# Side-chain swaps in a nanobody against a DUF3151 protein

Our target is a DUF3151 domain-containing protein from Corynebacterium.

Target sequence: MKFDDMLAPPPVHLPEDPAEGKDLLDRETALSHPDSPAVWAARAADELTDGDVLIAYAYARTGYHRSLDRLRANGWKGWGPVPGNHAPNRGVLKAIAMLALASKAIGDTGEYDRCRQMLSDADPESVDKLL

Starting nanobody, numbered sequentially along the chain: QVQLQESGGGLVQPGGSLRLSCAASGFPIRKRVMNWVRQAPGEGREWVSSIYRNGIKIYYADSVKGRFTIARDNVKNTLYLLMDSLKSDDTAVYYCARVIIFYDPENQEVLSWGQGTQVTVSS

The two are predicted to dock like this:
């Protein structure tokens, strides 16, 4: 729904992800930037591709938690747009999406539905791209 | 520390064959999804093939199915692309890439690239 967005909070535009420019799967990147949603989303995606879904879920939960930290630190009020056309927001959007997919993979459909809705509220185009 | 070094490109006639190699260092190739990607002059980069961590999941772009074979040697830490029945449309710089796949295998994010090797198919 794009009707009458004048009443919504302003879009969240995050600063650069702490791991920007780094190898997201390198062990040292995760150790140096454990606050990076992008790091944990990348690790979750890697495990979902052809790894261990329980490890993916653990990484996805970590990325989701760090996403909430960053969103709240940058003006997010618990709702409102987090547009994916702002490249620094993409780590957070991927982290939410990876928790949705990991939750589905372990059979937690309630958590999947919740994360999908959160992603849709933040950036509807990311639902189509990431889920 | 991570390096990818492609080799084996060259000039070949239509219908010919080439074998590309990508020597990897700084990470074990068996632990990553690896791609071949190509870029023709004046064009964007085009995904060619993927081999997944388990080595069983292997995918090809429609444009190369049945003609190209991706393989890897985990002991030599080297990725290969065997190209048969080459066409002029296959002329491009070929890159190996270490990637993350987010949902759609055709929409991938690259962690690192090689420098590329030129393949030219002259008519």
């Amino acid at each position: 729904m794009k009707f009458d967005d004048m009443l919504a909070p302003p879009p969240v535009h995050l600063p650069e992800d702490p791991a920007e420019g780094k190898d997201l799967l390198d062990r040292e990147t995760a150790l140096s930037h454990p606050d990076s949603p992008a790091v944990w989303a990348a690790r979750a995606a890697d495990e979902l591709t052809d790894g261990d879904v329980l490890i993916a879920y653990a990484y996805a939960r970590t990325g989701y938690h760090r996403s909430l930290d960053r969103l709240r630190a940058n003006g997010w009020k618990g709702w409102g747009p987090v547009p994916g056309n702002h490249a620094p927001n993409r780590g957070v959007l991927k982290a939410i999406a990876m928790l949705a997919l990991a939750s589905k993979a372990i059979g937690d459909t309630g958590e999947y539905d919740r994360c999908r809705q959160m992603l849709s509220d933040a950036d509807p185009e990311s639902v189509d791209k990431l889920l | 520390q991570v390096q990818l070094q492609e080799s084996g490109g060259g000039l070949v006639q239509p219908g010919g064959s080439l074998r590309l190699s990508c020597a990897a260092s700084g990470f074990p190739i068996r632990k990553r999804v690896m791609n071949w990607v190509r870029q023709a002059p004046g064009e964007g980069r085009e995904w060619v093939s993927s081999i997944y961590r388990n080595g069983i999941k292997i995918y090809y772009a429609d444009s190369v199915k049945g003609r190209f074979t991706i393989a890897r040697d985990n002991v030599k830490n080297t990725l290969y692309l065997l190209m048969d029945s080459l066409k002029s449309d296959d002329t491009a710089v070929y890159y190996c890439a270490r990637v993350i796949i987010f949902y759609d295998p055709e929409n991938q994010e690259v962690l690192s690239w090689g420098q590329g090797t030129q393949v030219t198919v002259s008519s």

Every structure and binding effect we discuss is computed, and none is measured.

## 1. I101H

We begin in the binder's CDR3 with I101H, replacing an isoleucine that only grazes target A45 and T49. Per the model, this swap probably lowers affinity sharply. The mutant cannot be placed reliably, so we can only infer that a polar ring fits poorly beside that helix.

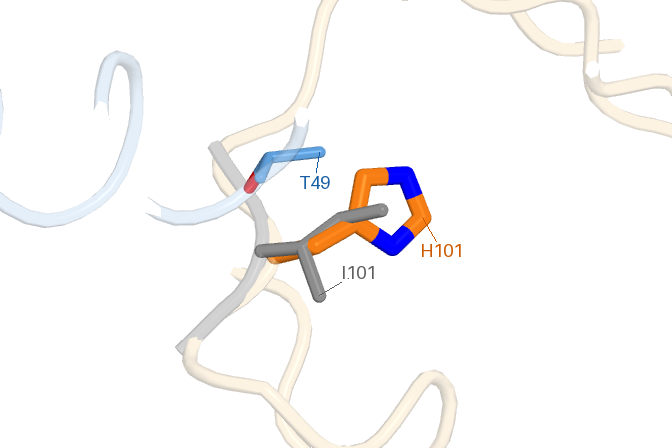
I101H near target T49, with the old side chain gray, the new one orange and target residues blue. The close-ups each come from a single predicted structure, whose polar contacts are dashed; a bond that most other predictions lack is treated as absent in the text.

## 2. E109W

Further along CDR3, E109W replaces a glutamate that forms a salt bridge with target K94. This mutant is predicted to bind less tightly than our starting design. Its pose is uncertain, but tryptophan has no charge to offer the lysine, a likely cost.

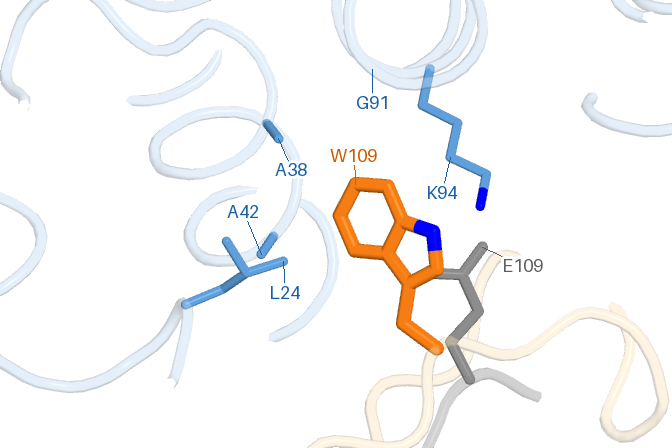
E109W with target L24, A38, A42, G91 and K94.

## 3. F102D

Now consider F102D, in CDR3, where the phenylalanine rests against target A42, A45, K94 and M98. Predicted affinity falls far below that of the start. We get no trustworthy pose, though a small, charged side chain presumably suits this largely nonpolar patch badly, even with a lysine nearby.

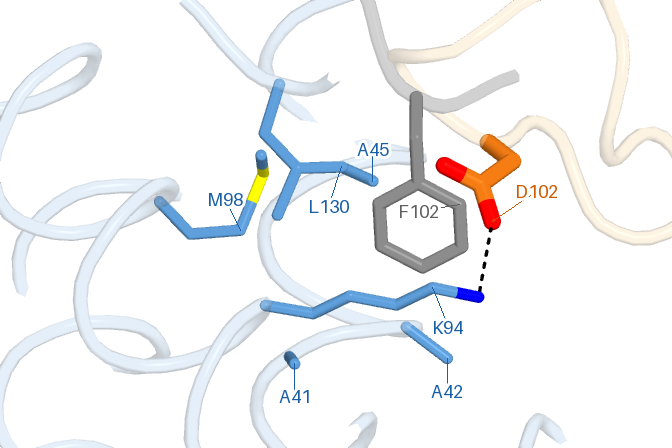
F102D among target residues including A42, A45, K94 and M98.

## 4. R32K+Y52K

R32K+Y52K changes two loops. In CDR1, R32 touches target L25 and pairs with D46; in CDR2, Y52 lies against target T49 and D50. The prediction classes this mutant as strongly affinity-reducing. Lysines might seem natural beside aspartates, but with two swaps and no dependable structure, we cannot say which does the damage.

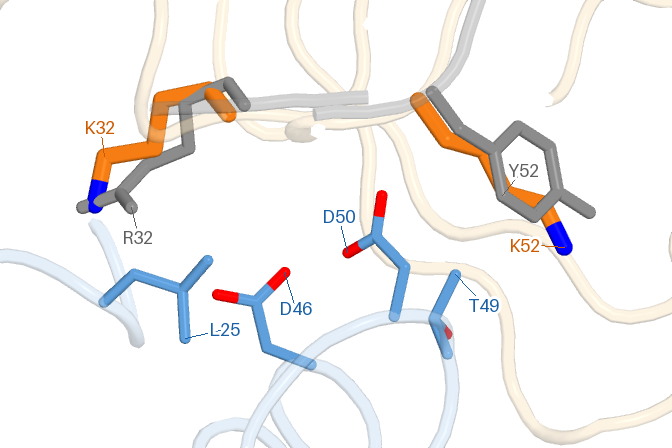
R32K+Y52K with target L25, D46, T49 and D50.

## 5. L111Y

L111Y enlarges a CDR3 leucine that meets target L25. For predicted binding, the swap is very harmful. No convincing complex emerges; perhaps this leucine-to-leucine contact has no room for a ring. Our working design, the best so far, is still the starting sequence.

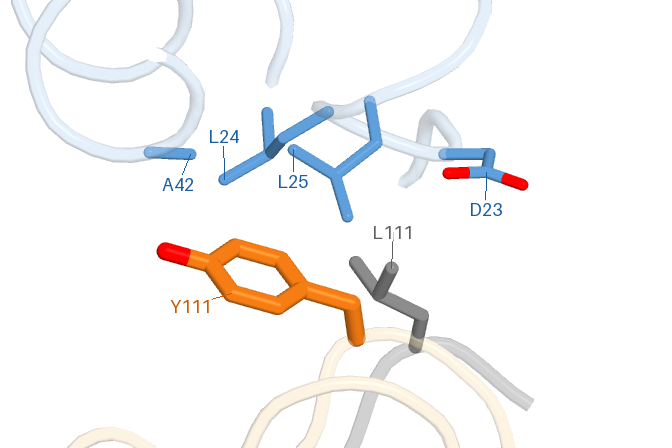
L111Y with target D23, L24, L25 and A42.

## 6. F102Y

With F102Y, we return to the ring that covers target A42, A45, K94 and M98. According to the model, this probably boosts affinity, and the mutant becomes our working design. Tyrosine touches the same four residues. Set beside the aspartate result, that suggests aromatic packing matters here, although the contacts do not explain why the hydroxyl helps.

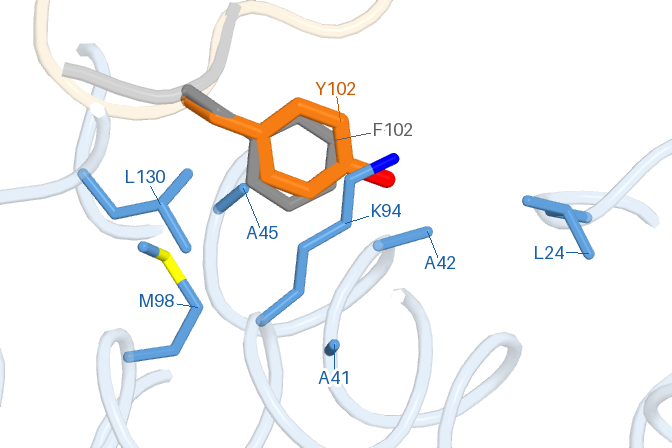
F102Y among target residues including A42, A45, K94 and M98.

## 7. E109P

E109P puts proline in place of the CDR3 glutamate paired with target K94. The mutant is expected to bind far less tightly than the working design, and its placement is unresolved. Like tryptophan, proline cannot make the salt bridge; it may also distort the loop by restricting the backbone.

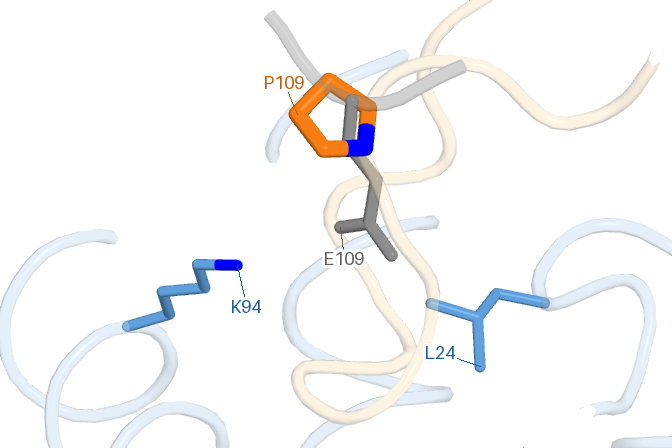
E109P laid onto the earlier design's pose, with target L24 and K94.

## 8. N54S

Over in CDR2, N54S shortens an asparagine that leans on target D50 and hydrogen-bonds to it through the binder's backbone. Computed affinity roughly matches the working design's. Serine keeps the backbone bond and adds one from its side chain, perhaps just offsetting the lost packing. We keep the working design unchanged.

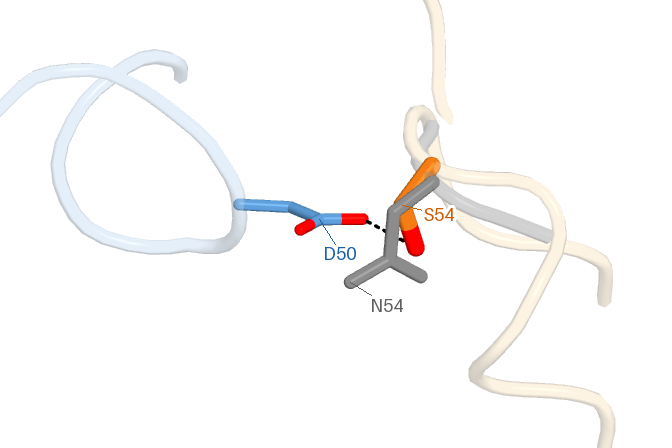
N54S beside target D50.

## 9. N107W

What about N107W? This CDR3 asparagine hydrogen-bonds to the backbone of target K129. The model rates the mutant affinity-neutral, so it is not carried forward.

Tryptophan spreads across target G84, R90, L93, K94, S126, K129 and L130, and its backbone bonds to K94. Binder residues 102 to 104 also gain contacts with target K129 or L130. But binder N54 and K57 lose their bonds to target D50 and T49, and binder I100 leaves target L24. Gains on one side apparently cancel losses on the other.

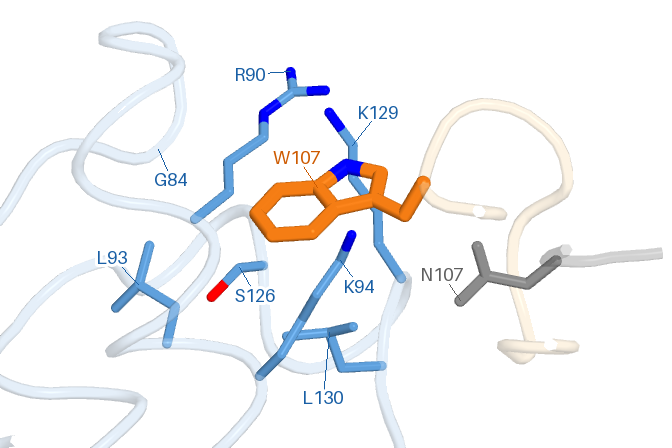
N107W, with the old binder laid onto the new pose, among target residues including R90, K94, K129 and L130.

## 10. Y103G

Y103G removes a CDR3 side chain that sits against target L101, L130 and L131. The swap is beneficial for predicted binding and joins the working design. Glycine merely brushes target L101, so contacts do not account for the gain. Possibly the ring crowds the site, or glycine lets the loop settle more comfortably.

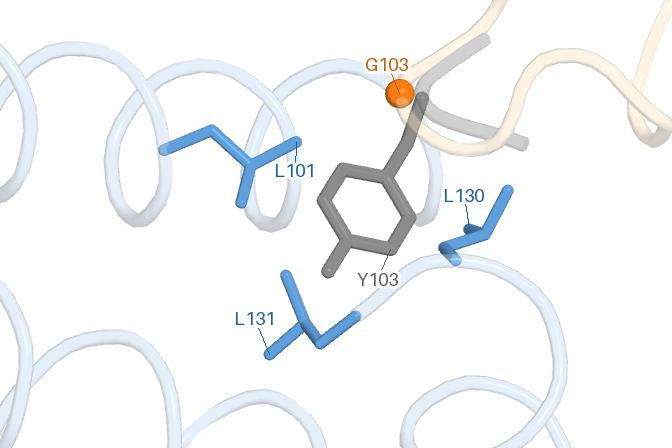
Y103G with target L101, L130 and L131.

## 11. R32F+N107D

In R32F+N107D, we replace the CDR1 arginine that touches target L25 and pairs with D46, along with the CDR3 asparagine bonded to target K129's backbone. Per the model, the pair probably lowers affinity a great deal.

F32 still meets L25 but has no salt bridge, and D107 rests on K129 without the hydrogen bond. Binder R53 also trades its bond to target D46's backbone for simple packing. Any of these polar losses could contribute.

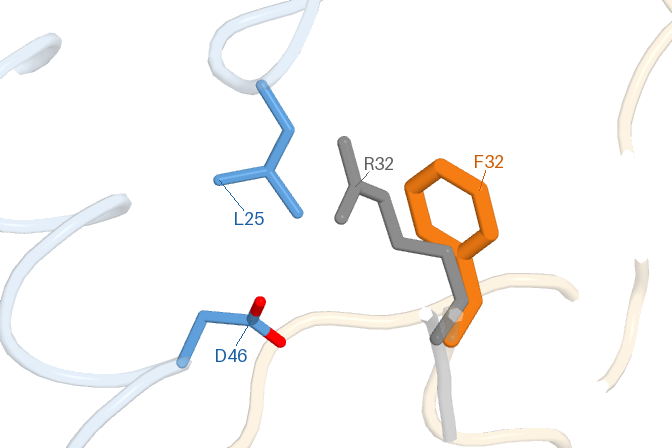
The R32F swap with target L25 and D46.

## 12. R32H+N107D

R32H+N107D starts from the same contacts: R32 with target L25 and D46, and N107 with target K129. This mutant is predicted to bind less tightly than the working design. Histidine retains only L25, while D107 hardly reaches K129. The milder loss suggests histidine is easier to accommodate than phenylalanine, but we cannot separate its effect from that of N107D.

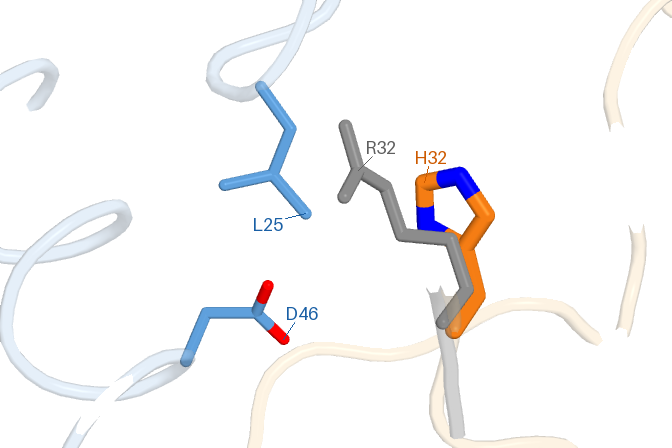
The R32H swap with target L25 and D46.

## 13. Y52N

Y52N takes away the CDR2 ring lying over target T49 and D50. Modelled affinity decreases relative to the working design. N52 touches and hydrogen-bonds to D50 but loses T49. Nearby, binder R53 gains a bond to D50's backbone, while binder N54 loses its bond to D50. The new bonds seem a poor substitute for the ring's broader coverage.

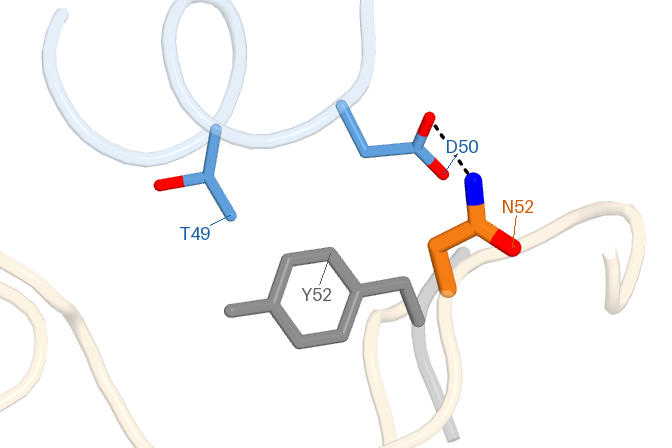
Y52N with target T49 and D50.

## 14. R53K+N107D

Now take R53K+N107D. In CDR2, R53 forms salt bridges with target D46 and E47 and hydrogen bonds with D46 and D50; N107 holds target K129's backbone. The prediction classes the pair as affinity-reducing.

Lysine bridges D46 and D50, giving up E47, and D107 only skims target K129 and L130. Aspartate lacks asparagine's hydrogen-bond donor, which may matter, but either swap could be responsible.

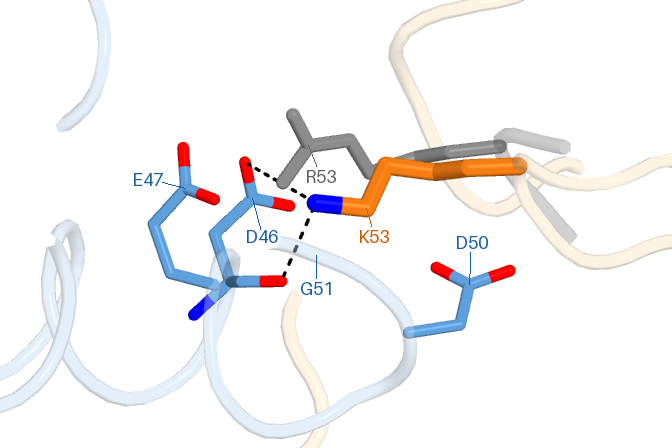
The R53K swap with target D46, E47, D50 and G51.

## 15. N54S+D104T

N54S+D104T changes the CDR2 asparagine whose backbone bonds to target D50, plus a CDR3 aspartate with no lasting target contact. For predicted binding, the combination is beneficial, and both swaps enter the working design.

Serine again adds a side-chain bond to D50, and T104 lightly touches target K129. N54S alone looks neutral in mutant 8, so D104T may contribute, but that comparison predates Y103G and cannot settle the credit.

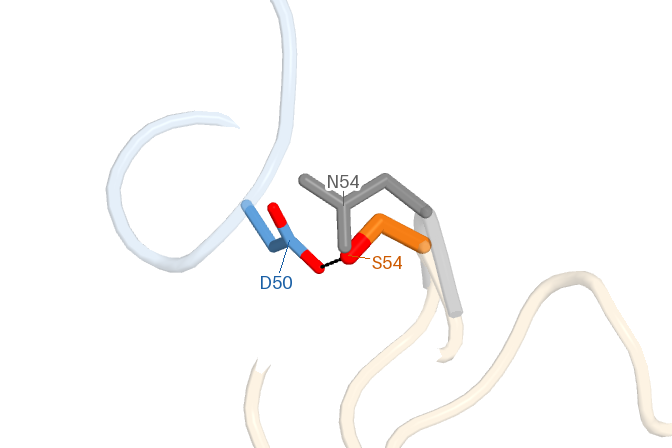
The N54S swap beside target D50.

## 16. R32H

Here is R32H alone. The arginine now bonds to target L25's backbone, besides touching L25 and pairing with D46. Per the model, the swap probably leaves affinity about where it is, so we retain arginine.

Histidine keeps only the L25 packing, so the salt bridge appears dispensable here. That casts suspicion on N107D in mutant 12, although the working design has changed since.

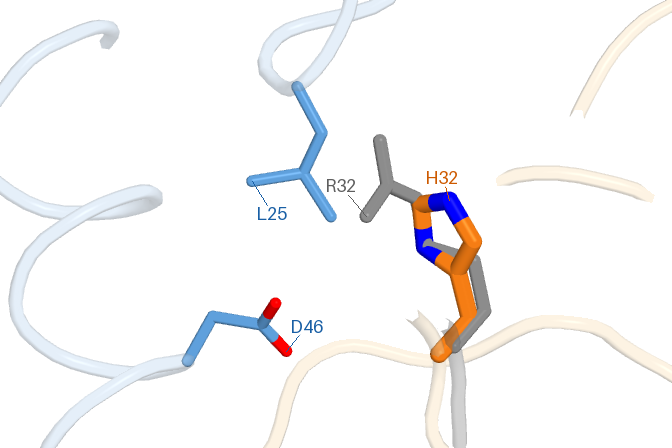
R32H with target L25 and D46.

## 17. P28T+R53K

P28T+R53K replaces a CDR1 proline with no stable target contact and the CDR2 arginine that engages target D46, E47 and D50. The mutant is predicted to bind about as tightly as the working design, and neither swap is kept.

T28 finds no steady partner. K53 holds D46 and D50 but loses E47, while binder V33 picks up target T49. Lysine seems an adequate stand-in in this setting, which again points tentatively to N107D in mutant 14.

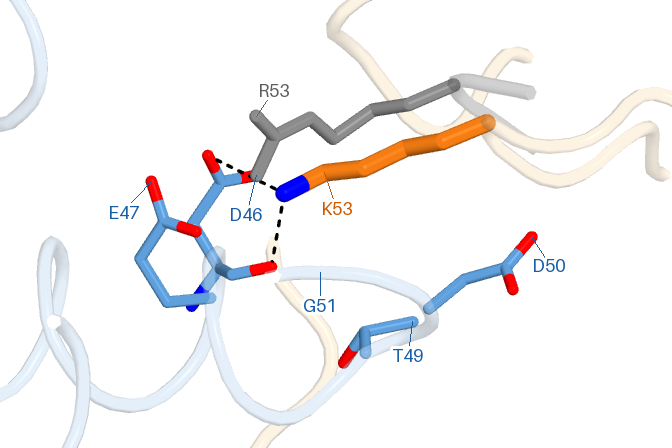
The R53K swap with target D46, E47, T49, D50 and G51.

## What this target wants

The best design of the series carries N54S+F102Y+Y103G+D104T. It is predicted to bind far better than the start, with moderate confidence in the modelled interface.

Final sequence: QVQLQESGGGLVQPGGSLRLSCAASGFPIRKRVMNWVRQAPGEGREWVSSIYRSGIKIYYADSVKGRFTIARDNVKNTLYLLMDSLKSDDTAVYYCARVIIYGTPENQEVLSWGQGTQVTVSS

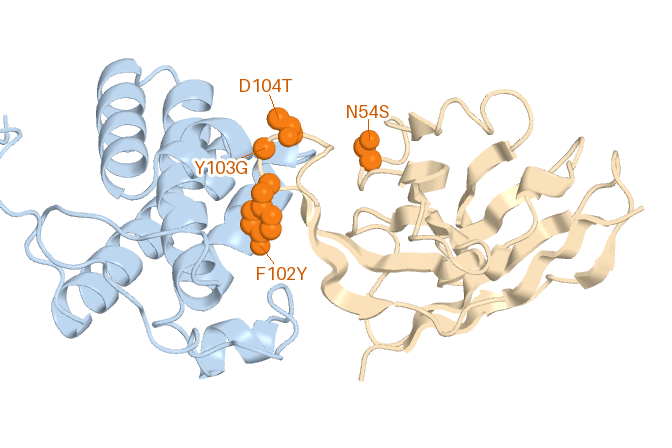
The whole final complex, target pale blue and binder pale orange, with side chains that differ from the start as orange spheres.

So what do the predictions favor? In CDR3, they favor an aromatic residue at 102, preferably tyrosine, against target A42, A45, K94 and M98, with glycine beside it at 103. Aliphatic side chains complete the packing: binder I101 meets target T49, and binder I100 and L111 meet target L25. Binder E109 pairs with target K94, and binder R98 with target D23, though R98 and I100 are never varied.

At the target's acidic stretch of D46, E47 and D50, the predictions favor the binder's Y52 ring and a positive side chain at 53. Serine at 54 is favored together with threonine at 104. Binder position 32 rests on target L25 and accepts arginine or histidine in the final design.

They argue against aspartate at 102, histidine at 101, tyrosine at 111, asparagine at 52, and tryptophan or proline at 109. R32F, R32K, Y52K and N107D deserve caution, though we see them only in pairs. And extra bulk toward the target's C-terminus brings no predicted reward: tryptophan at 107 merely breaks even, while position 103 does better with no side chain at all.